The target is a putative gamma-glutamylcyclotransferase from Sordariomycetes.

Target sequence: MAASSQPRPLFVYGTLRALPLLAWALTGDATKISTVEAFVHPAKVSGYARYTVNYRDYPAVIKKDDHEVDGFILLLETKSQRKKLDDFEGDLYTPTAILATLDDGTTMEADIYLWGGDFEALSTEPWELDTFIKERLEDWLDLFEGMELVGESDTE

Starting nanobody, numbered sequentially along the chain: QVQLVESGGGLVQPGGSLRLSCAASGSTLSDYLRGWYRQAPGKQRELVAHISSRGYIKYADSVKGRFTISRDNAKNTVYLQMNSLKPEDTAVYYCNERPGPKGLGGLRLDDEYTSWGQGTQVTVSS

Folding the sequences together gives this model.
């Protein structure tokens, strides 16, 4: 079995659900949407809630009974792709094992980016992907245009 | 709040080199973007280079291949190595810090969250 050569499935619930941003994070090119759509599988995770981070464009997830978070399972092909997303999300999030439910009702073990910062930084206001896409995504893509992670390789 | 202090400026001949330092103290963000901007007399401040807390780097086209941005996290310091200097590089160089590549929420409060140093003069002349 070659399971050790593939990264664990990754559940994304926030800004990486915006496909141009996901494309940039994985390839450096926000226009490669069709390339990254192949990794995307709609899913839900129970026992967690998504909240807005105060004064930020992005959300956070924490453990919360009786709540559910919608998002995407990413079936990445290489550990390099996983490292790029871990680096994009940064130190405020801790990859944490969860069980996700796909649209067909099957379940899959995956990692989620669990909030590792101060809970006082979180709002109780809902975070909405459509609002982020409409109002903030272009500014994010402009900021990232031309940025490169030093020493990063696309192999692995 | 973060305080930023630039150093390393000076007078240098064309083709020479300088290394600028930007030391940060006070409150630190785990997710930040630090950069070097420059402003020549009568011109607008322009990006020279910036580096994120995660190591993402961007250069202005005019300095690519000549300037290198780097950081030392233990000293909370960002550096700009400037080689092959030209008279058009003459400017006051400013260091800044703003929230990292994930941006600010809501209605964009960029200027409120950007911190600037006082600047260091670089003069390239024969």
């Amino acid at each position: 079995m070659a399971a050790s050569s593939q990264p664990r499935p990754l559940f994304v619930y926030g800004t990486l659900r915006a496909l141009p941003l996901l494309a940039w994070a994985l390839t450096g090119d926000a226009t490669k949407i069709s390339t990254v759509e192949a990794f995307v599988h709609p899913a839900k995770v129970s026992g967690y809630a998504r909240y807005t981070v105060n004064y930020r464009d992005y959300p956070a997830v924490i453990k919360k009974d009786d709540h559910e978070v919608d998002g995407f399972i990413l079936l990445l092909e290489t550990k390099s792709q996983r490292k790029k997303l871990d680096d994009f999300e940064g130190d405020l999030y801790t990859p944490t094992a969860i069980l996700a439910t796909l649209d067909d009702g099957t379940t899959m073990e995956a990692d989620i980016y669990l909030w590792g910062g101060d809970f006082e930084a979180l709002s109780t206001e809902p975070w909405e992907l459509d609002t982020f896409i409409k109002e903030r995504l272009e500014d994010w893509l402009d900021l990232f245009e031309g940025m490169e992670l030093v020493g990063e390789s696309d192999t692995e | 709040q973060v305080q930023l202090v630039e150093s390393g400026g000076g007078l240098v001949q064309p083709g020479g080199s300088l290394r600028l330092s930007c030391a940060a103290s006070g409150s630190t963000l785990s997710d930040y973007l630090r950069g070097w901007y420059r402003q020549a007399p009568g011109k607008q401040r322009e990006l020279v280079a910036h580096i994120s807390s995660r190591g993402y780097i961007k250069y202005a086209d005019s300095v690519k291949g000549r300037f290198t941005i780097s950081r030392d996290n233990a000293k909370n310091t960002v550096y700009l190595q400037m080689n092959s200097l030209k008279p058009e590089d003459t400017a006051v160089y400013y260091c800044n810090e703003r929230p990292g590549p994930k941006g600010l929420g809501g209605l964009r409060l960029d200027d409120e969250y950007t911190s600037w140093g006082q600047g260091t003069q670089v003069t390239v002349s024969s």

All structures and binding effects here are computed predictions, and none is an experimental measurement.

The first mutant combines D31T and L33F in CDR1 with P99R in CDR3. D31 only grazes the target's Y58, L33 grazes its L143 and M147, and P99 has no steady partner. Once these swaps are introduced, the predicted interaction weakens. No reliable pose emerges, so the contacts cannot explain why, and the starting nanobody remains the working design.

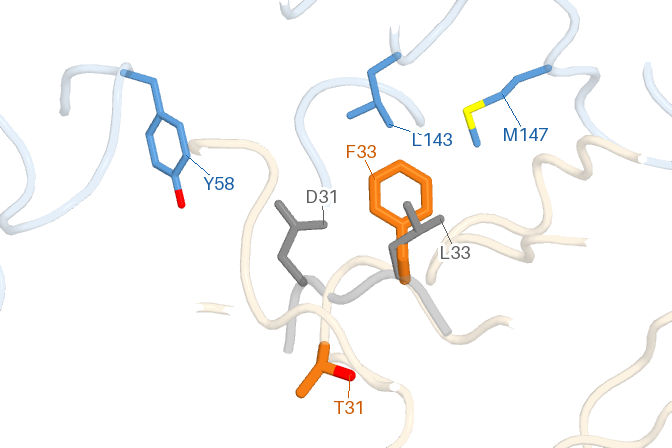
L33F and D31T overlaid on the earlier pose near target Y58, L143 and M147, with old side chains gray, new ones orange and target residues blue. These views use one predicted model apiece and draw its polar contacts as dashes; the text follows the consensus of the predictions, so the two can differ.

The next mutant pairs L33I with G105M and R108F in CDR3. L33 makes only its glancing contacts, G105 hydrogen-bonds through its backbone to target D57, and R108 touches nothing consistently. With the binder modified this way, predicted affinity rises sharply, and this becomes the working design. I33 rests on target L143, while M105 forms a backbone-to-backbone hydrogen bond with target Y55 and lies along Y55, R56 and D57. F108 covers the helical residues D139, W140 and L143. The added nonpolar burial probably helps, though this mutant cannot apportion the credit.

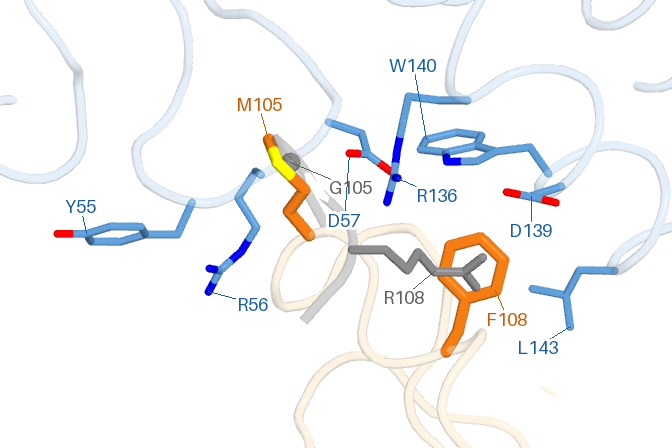
G105M and R108F with target Y55, R56, D57, D139, W140 and L143.

K102F changes a CDR3 lysine that lies against target Y58, F88 and W140, hydrogen-bonds to Y58 and the F88 backbone, and forms a salt bridge with E89. The computed verdict is improved binding, and the swap is kept. F102 gives up the salt bridge and the F88 hydrogen bond, retains the rest and reaches target F144. In such aromatic surroundings, a ring is apparently worth more than the charge pair.

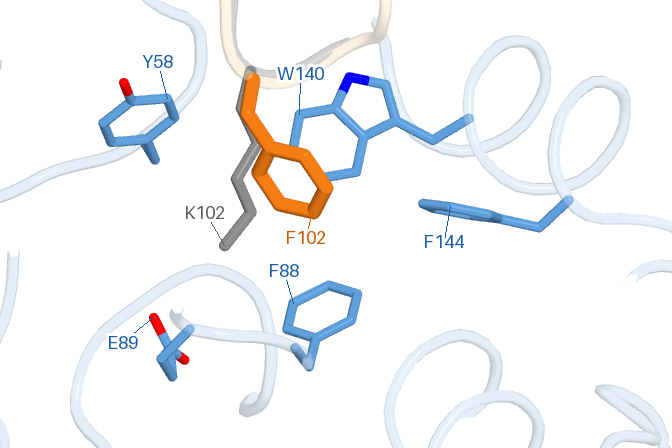
K102F among target Y58, F88, E89, W140 and F144.

S52T in CDR2 comes with L104F and L107Y in CDR3. Neither S52 nor L107 has a steady contact, and L104 just brushes target Y55 and R56. Judged against the working design, the mutant's predicted hold is firmer, so all three swaps carry forward. T52 now meets target M147 and F104 sits against Y55, although M105 slips off D57. Either new contact could account for the gain. Y107 still has no regular partner.

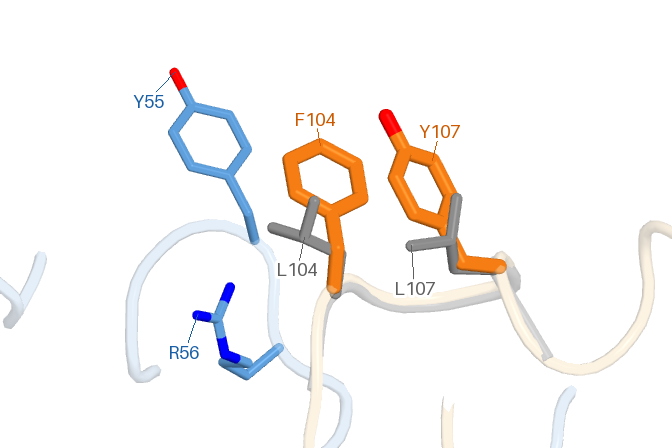
L104F and L107Y near target Y55 and R56.

Y56F, F104L and M105G are tried together. Y56, in CDR2, nestles among target W24, F88, F144, M147 and L149, while F104 and M105 hold the target's Y55 loop. The combination is likely a major setback and is dropped. F56 keeps only W24 and M147, L104 makes scattered light contacts, and G105 loses its hold altogether. Binder P101 and F102 also shed some packing, suggesting that both loops loosen.

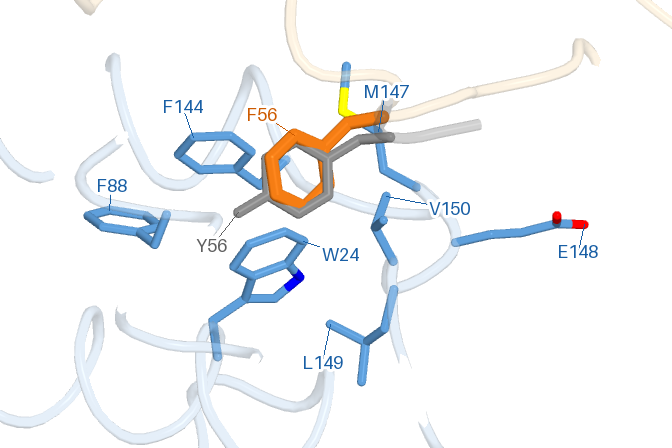
Y56F with target W24, F88, F144, M147 and L149.

F108L alters only the ring that covers target D139, W140 and L143. In silico, affinity declines steeply relative to the working design, which stays as it is. L108 merely skims those residues and R136. Leucine is hydrophobic too, so the likely deficit is the reach and broad, flat face of phenylalanine.

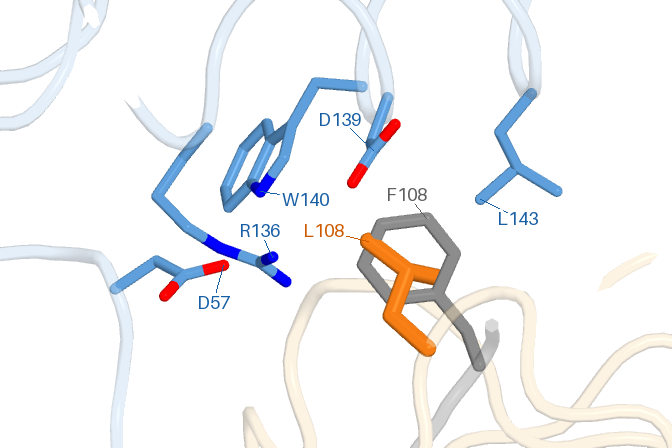
F108L beside target R136, D139, W140 and L143.

M105V shortens a residue that lies on target Y55 and R56 and bonds backbone-to-backbone with Y55. Once valine is introduced, the predicted interaction persists essentially unaltered, and methionine stays. V105 preserves those contacts and also touches D57. The position seems to need a backbone bond and modest packing more than a long side chain.

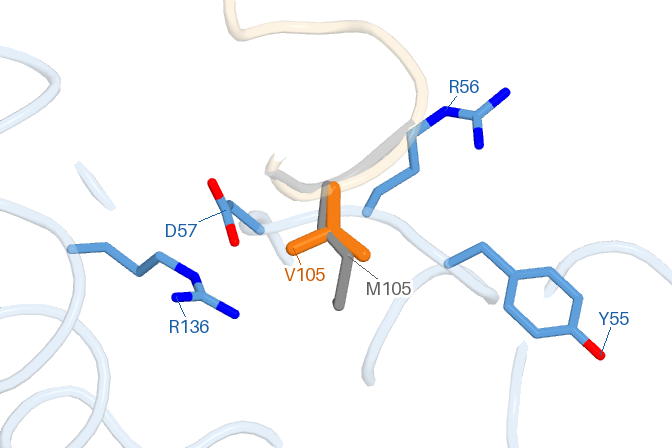
M105V along target Y55, R56 and D57.

R54D and I57G in CDR2 are combined with F104Y. R54 hydrogen-bonds to the target's F88 backbone, I57 pairs its backbone with E148 and leans on V150, and F104 rests on Y55. Predicted affinity falls heavily, and the swaps are discarded. D54 loses the hydrogen bond and G57 the V150 packing, while Y104 stays on Y55. New contacts elsewhere, including a salt bridge from binder R71 to target E152, do not compensate. An aspartate near the target's acidic D87, E89 and D91 may be repelled, but that swap is not isolated.

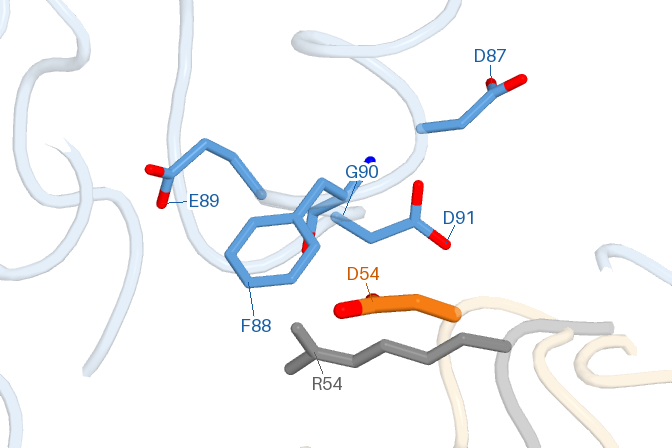
R54D near target D87, F88, E89 and D91.

Another mutant carries R54L, R98I and F104Q. R54 supplies the bond to target F88, R98 in CDR3 grazes L143, and F104 covers Y55. The verdict is much worse predicted binding, so the working design stands. With no dependable pose to inspect, I can only suspect the loss of a hydrogen-bond donor or an aromatic ring.

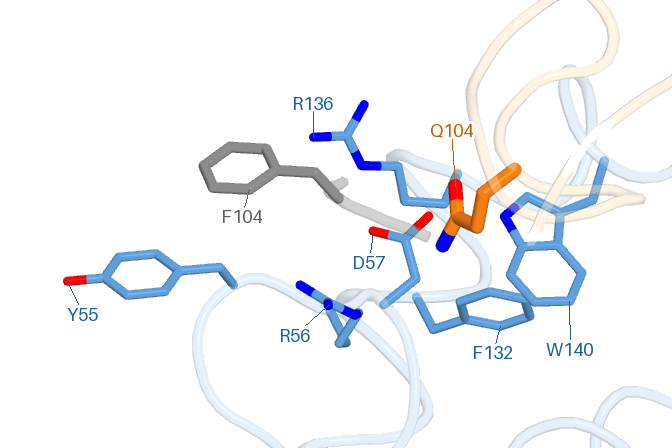
F104Q overlaid on the earlier pose near target Y55, R56 and D57.

H50V, P101I and F104W come next. H50 in CDR2 touches target M147, P101 in CDR3 fits against W140, L143 and F144, and F104 lies on Y55. Against the working design, the modelled hold is far looser, and none is kept. V50 and W104 make only faint contact, and I101 trades L143 and F144 for target Y58. Binder F102 also loses Y58 and F88. Perhaps proline's rigidity positions that neighboring ring, though the other swaps could contribute.

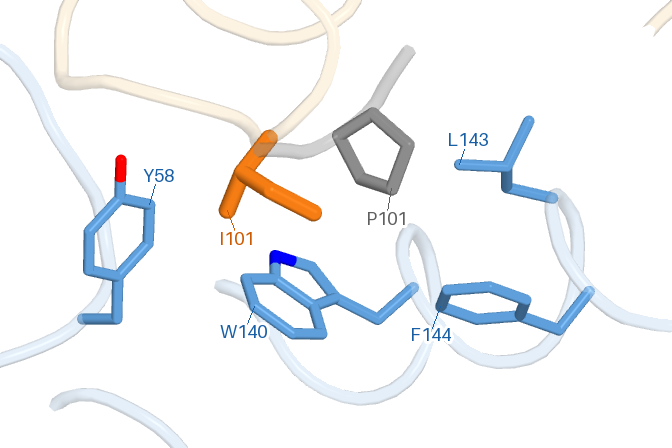
P101I with target Y58, W140, L143 and F144.

Y56F on its own removes just the hydroxyl from the ring seated among target W24, F88, F144, M147 and L149. It is likely a setback, and tyrosine is retained. F56 touches all the same residues, so the contacts do not explain the preference for the hydroxyl.

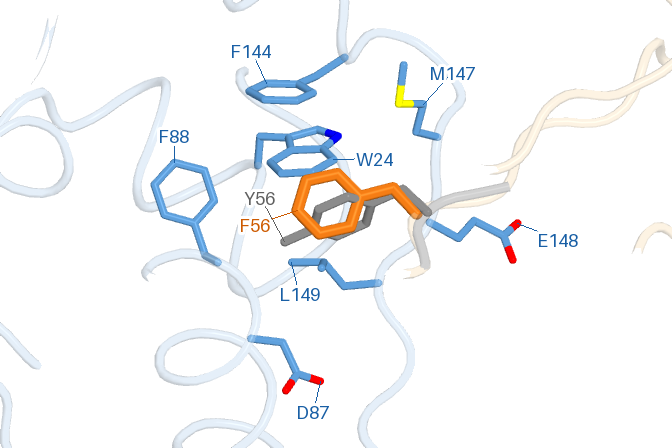
Y56F among target W24, F88, F144, M147 and L149.

G55P in CDR2 accompanies G103V and F104L in CDR3. G55 brushes target E148, L149 and V150, G103 brushes Y55 and R56, and F104 packs against Y55. Computed affinity drops far below that of the working design, which is unchanged. Yet P55 gains packing and a backbone hydrogen bond with target V150, V103 bonds to R56, and L104 shifts from Y55 to R56. Replacing flexible glycines may strain the loops, and losing the ring on Y55 may add to the cost.

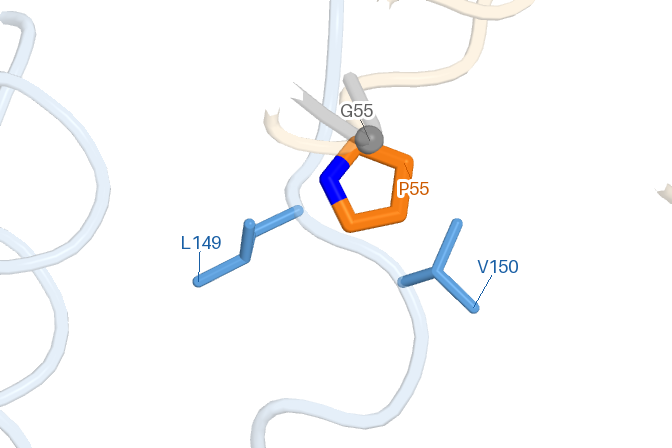
G55P beside target L149 and V150.

Y56L, I57R and G103Q replace the tyrosine in the target's W24 pocket, the isoleucine on E148 and V150, and the glycine near Y55 and R56. Once they are introduced, the predicted interaction weakens greatly, and the mutant is set aside. It has no credible pose, leaving the cause open, although leucine would plausibly fill the pocket less well than a ring.

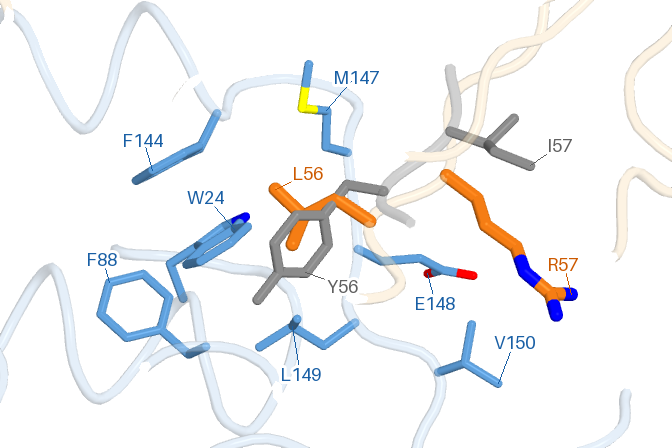
Y56L and I57R with target W24, F88, F144 and M147 through V150.

I57E and K58Y in CDR2 are joined by M105L. I57 engages target E148 and V150, K58 hydrogen-bonds to the E145 backbone and lies over G146 and M147, and M105 holds Y55 and R56. Predicted affinity falls a long way, so nothing carries forward. E57 and L105 preserve their predecessors' contacts, but the new tyrosine keeps only G146. Removing a positive charge and adding a negative one beside the target's acidic E145 and E148 is a plausible cause.

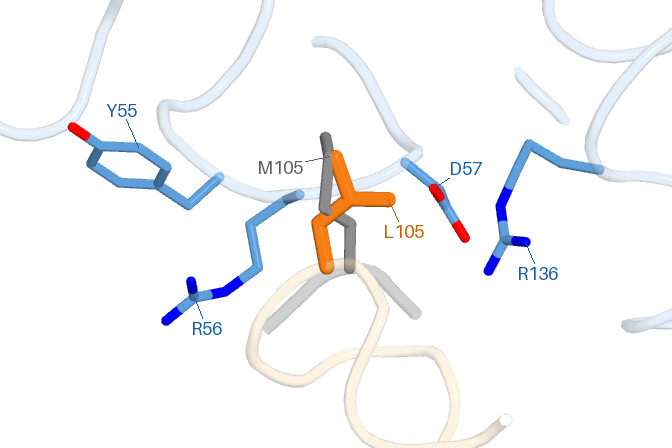
M105L along target Y55, R56 and D57.

G103R puts a long, charged side chain where glycine only grazes target Y55 and R56. The modelled verdict is much poorer binding, and glycine stays. R103 finds no firm contact, while binder F102 loses its backbone bond to target Y58 and M105 comes off Y55. Glycine probably allows the CDR3 shape that seats these neighbors, which fits the poor showing of the mutants containing V103 and Q103.

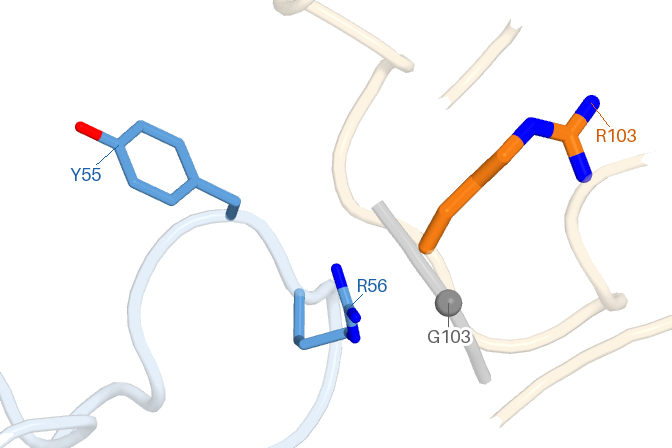
G103R near target Y55 and R56.

F108M puts a flexible chain in place of the ring on target D139, W140 and L143. Compared with the working design, the predicted hold is far looser, and phenylalanine is retained. M108 reaches D139 and W140 but misses L143. Taken with the leucine result, this suggests that the patch favors a broad aromatic surface over hydrophobicity alone.

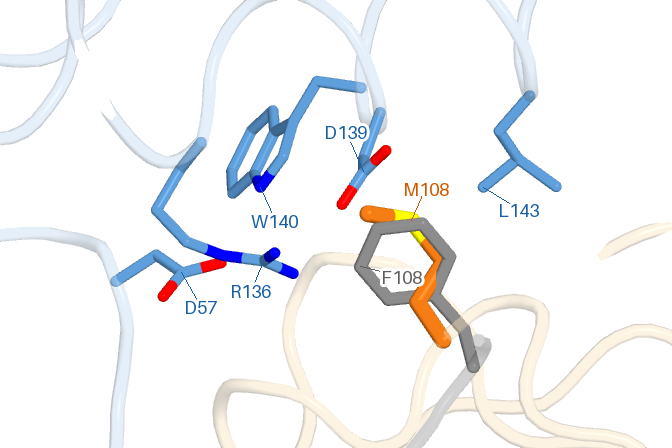
F108M beside target D139, W140 and L143.

The best design overall carries L33I, S52T, K102F, L104F, G105M, L107Y and R108F. It is predicted to bind far better than the starting nanobody, with a confidently modelled interface.

Final sequence: QVQLVESGGGLVQPGGSLRLSCAASGSTLSDYIRGWYRQAPGKQRELVAHITSRGYIKYADSVKGRFTISRDNAKNTVYLQMNSLKPEDTAVYYCNERPGPFGFMGYFLDDEYTSWGQGTQVTVSS

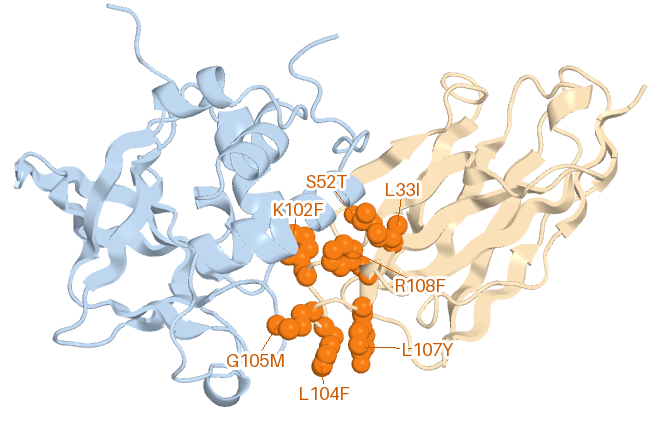
The final complex, with the target pale blue, the binder pale orange and side chains that differ from the start as orange spheres.

The predictions favor a binder that covers this target's aromatic and nonpolar surface with rings and secures the flanking loops through backbone hydrogen bonds. In CDR3, the clearest preferences are phenylalanine at 102, among target Y58, F88, W140 and F144, and at 108, across D139, W140 and L143. Glycine at 103 appears to keep the loop seated, and 105 accepts methionine or valine while bonding to the target's Y55 backbone. P101 and F104 also look worth keeping, though they were changed only in combinations.

In CDR2, the models prefer tyrosine at 56, hydroxyl included, in the pocket around target W24 and M147. Less direct evidence supports R54 and K58 as donors to the target backbone, I57 on V150, H50 and T52 on M147, and CDR1's I33 on L143. The predictions argue against leucine or methionine at 108, bulk at 103 and, more tentatively, acidic residues at 54 or 57. They also caution against prizing an individual contact, since giving up the salt bridge at 102 for aromatic packing improves modelled binding.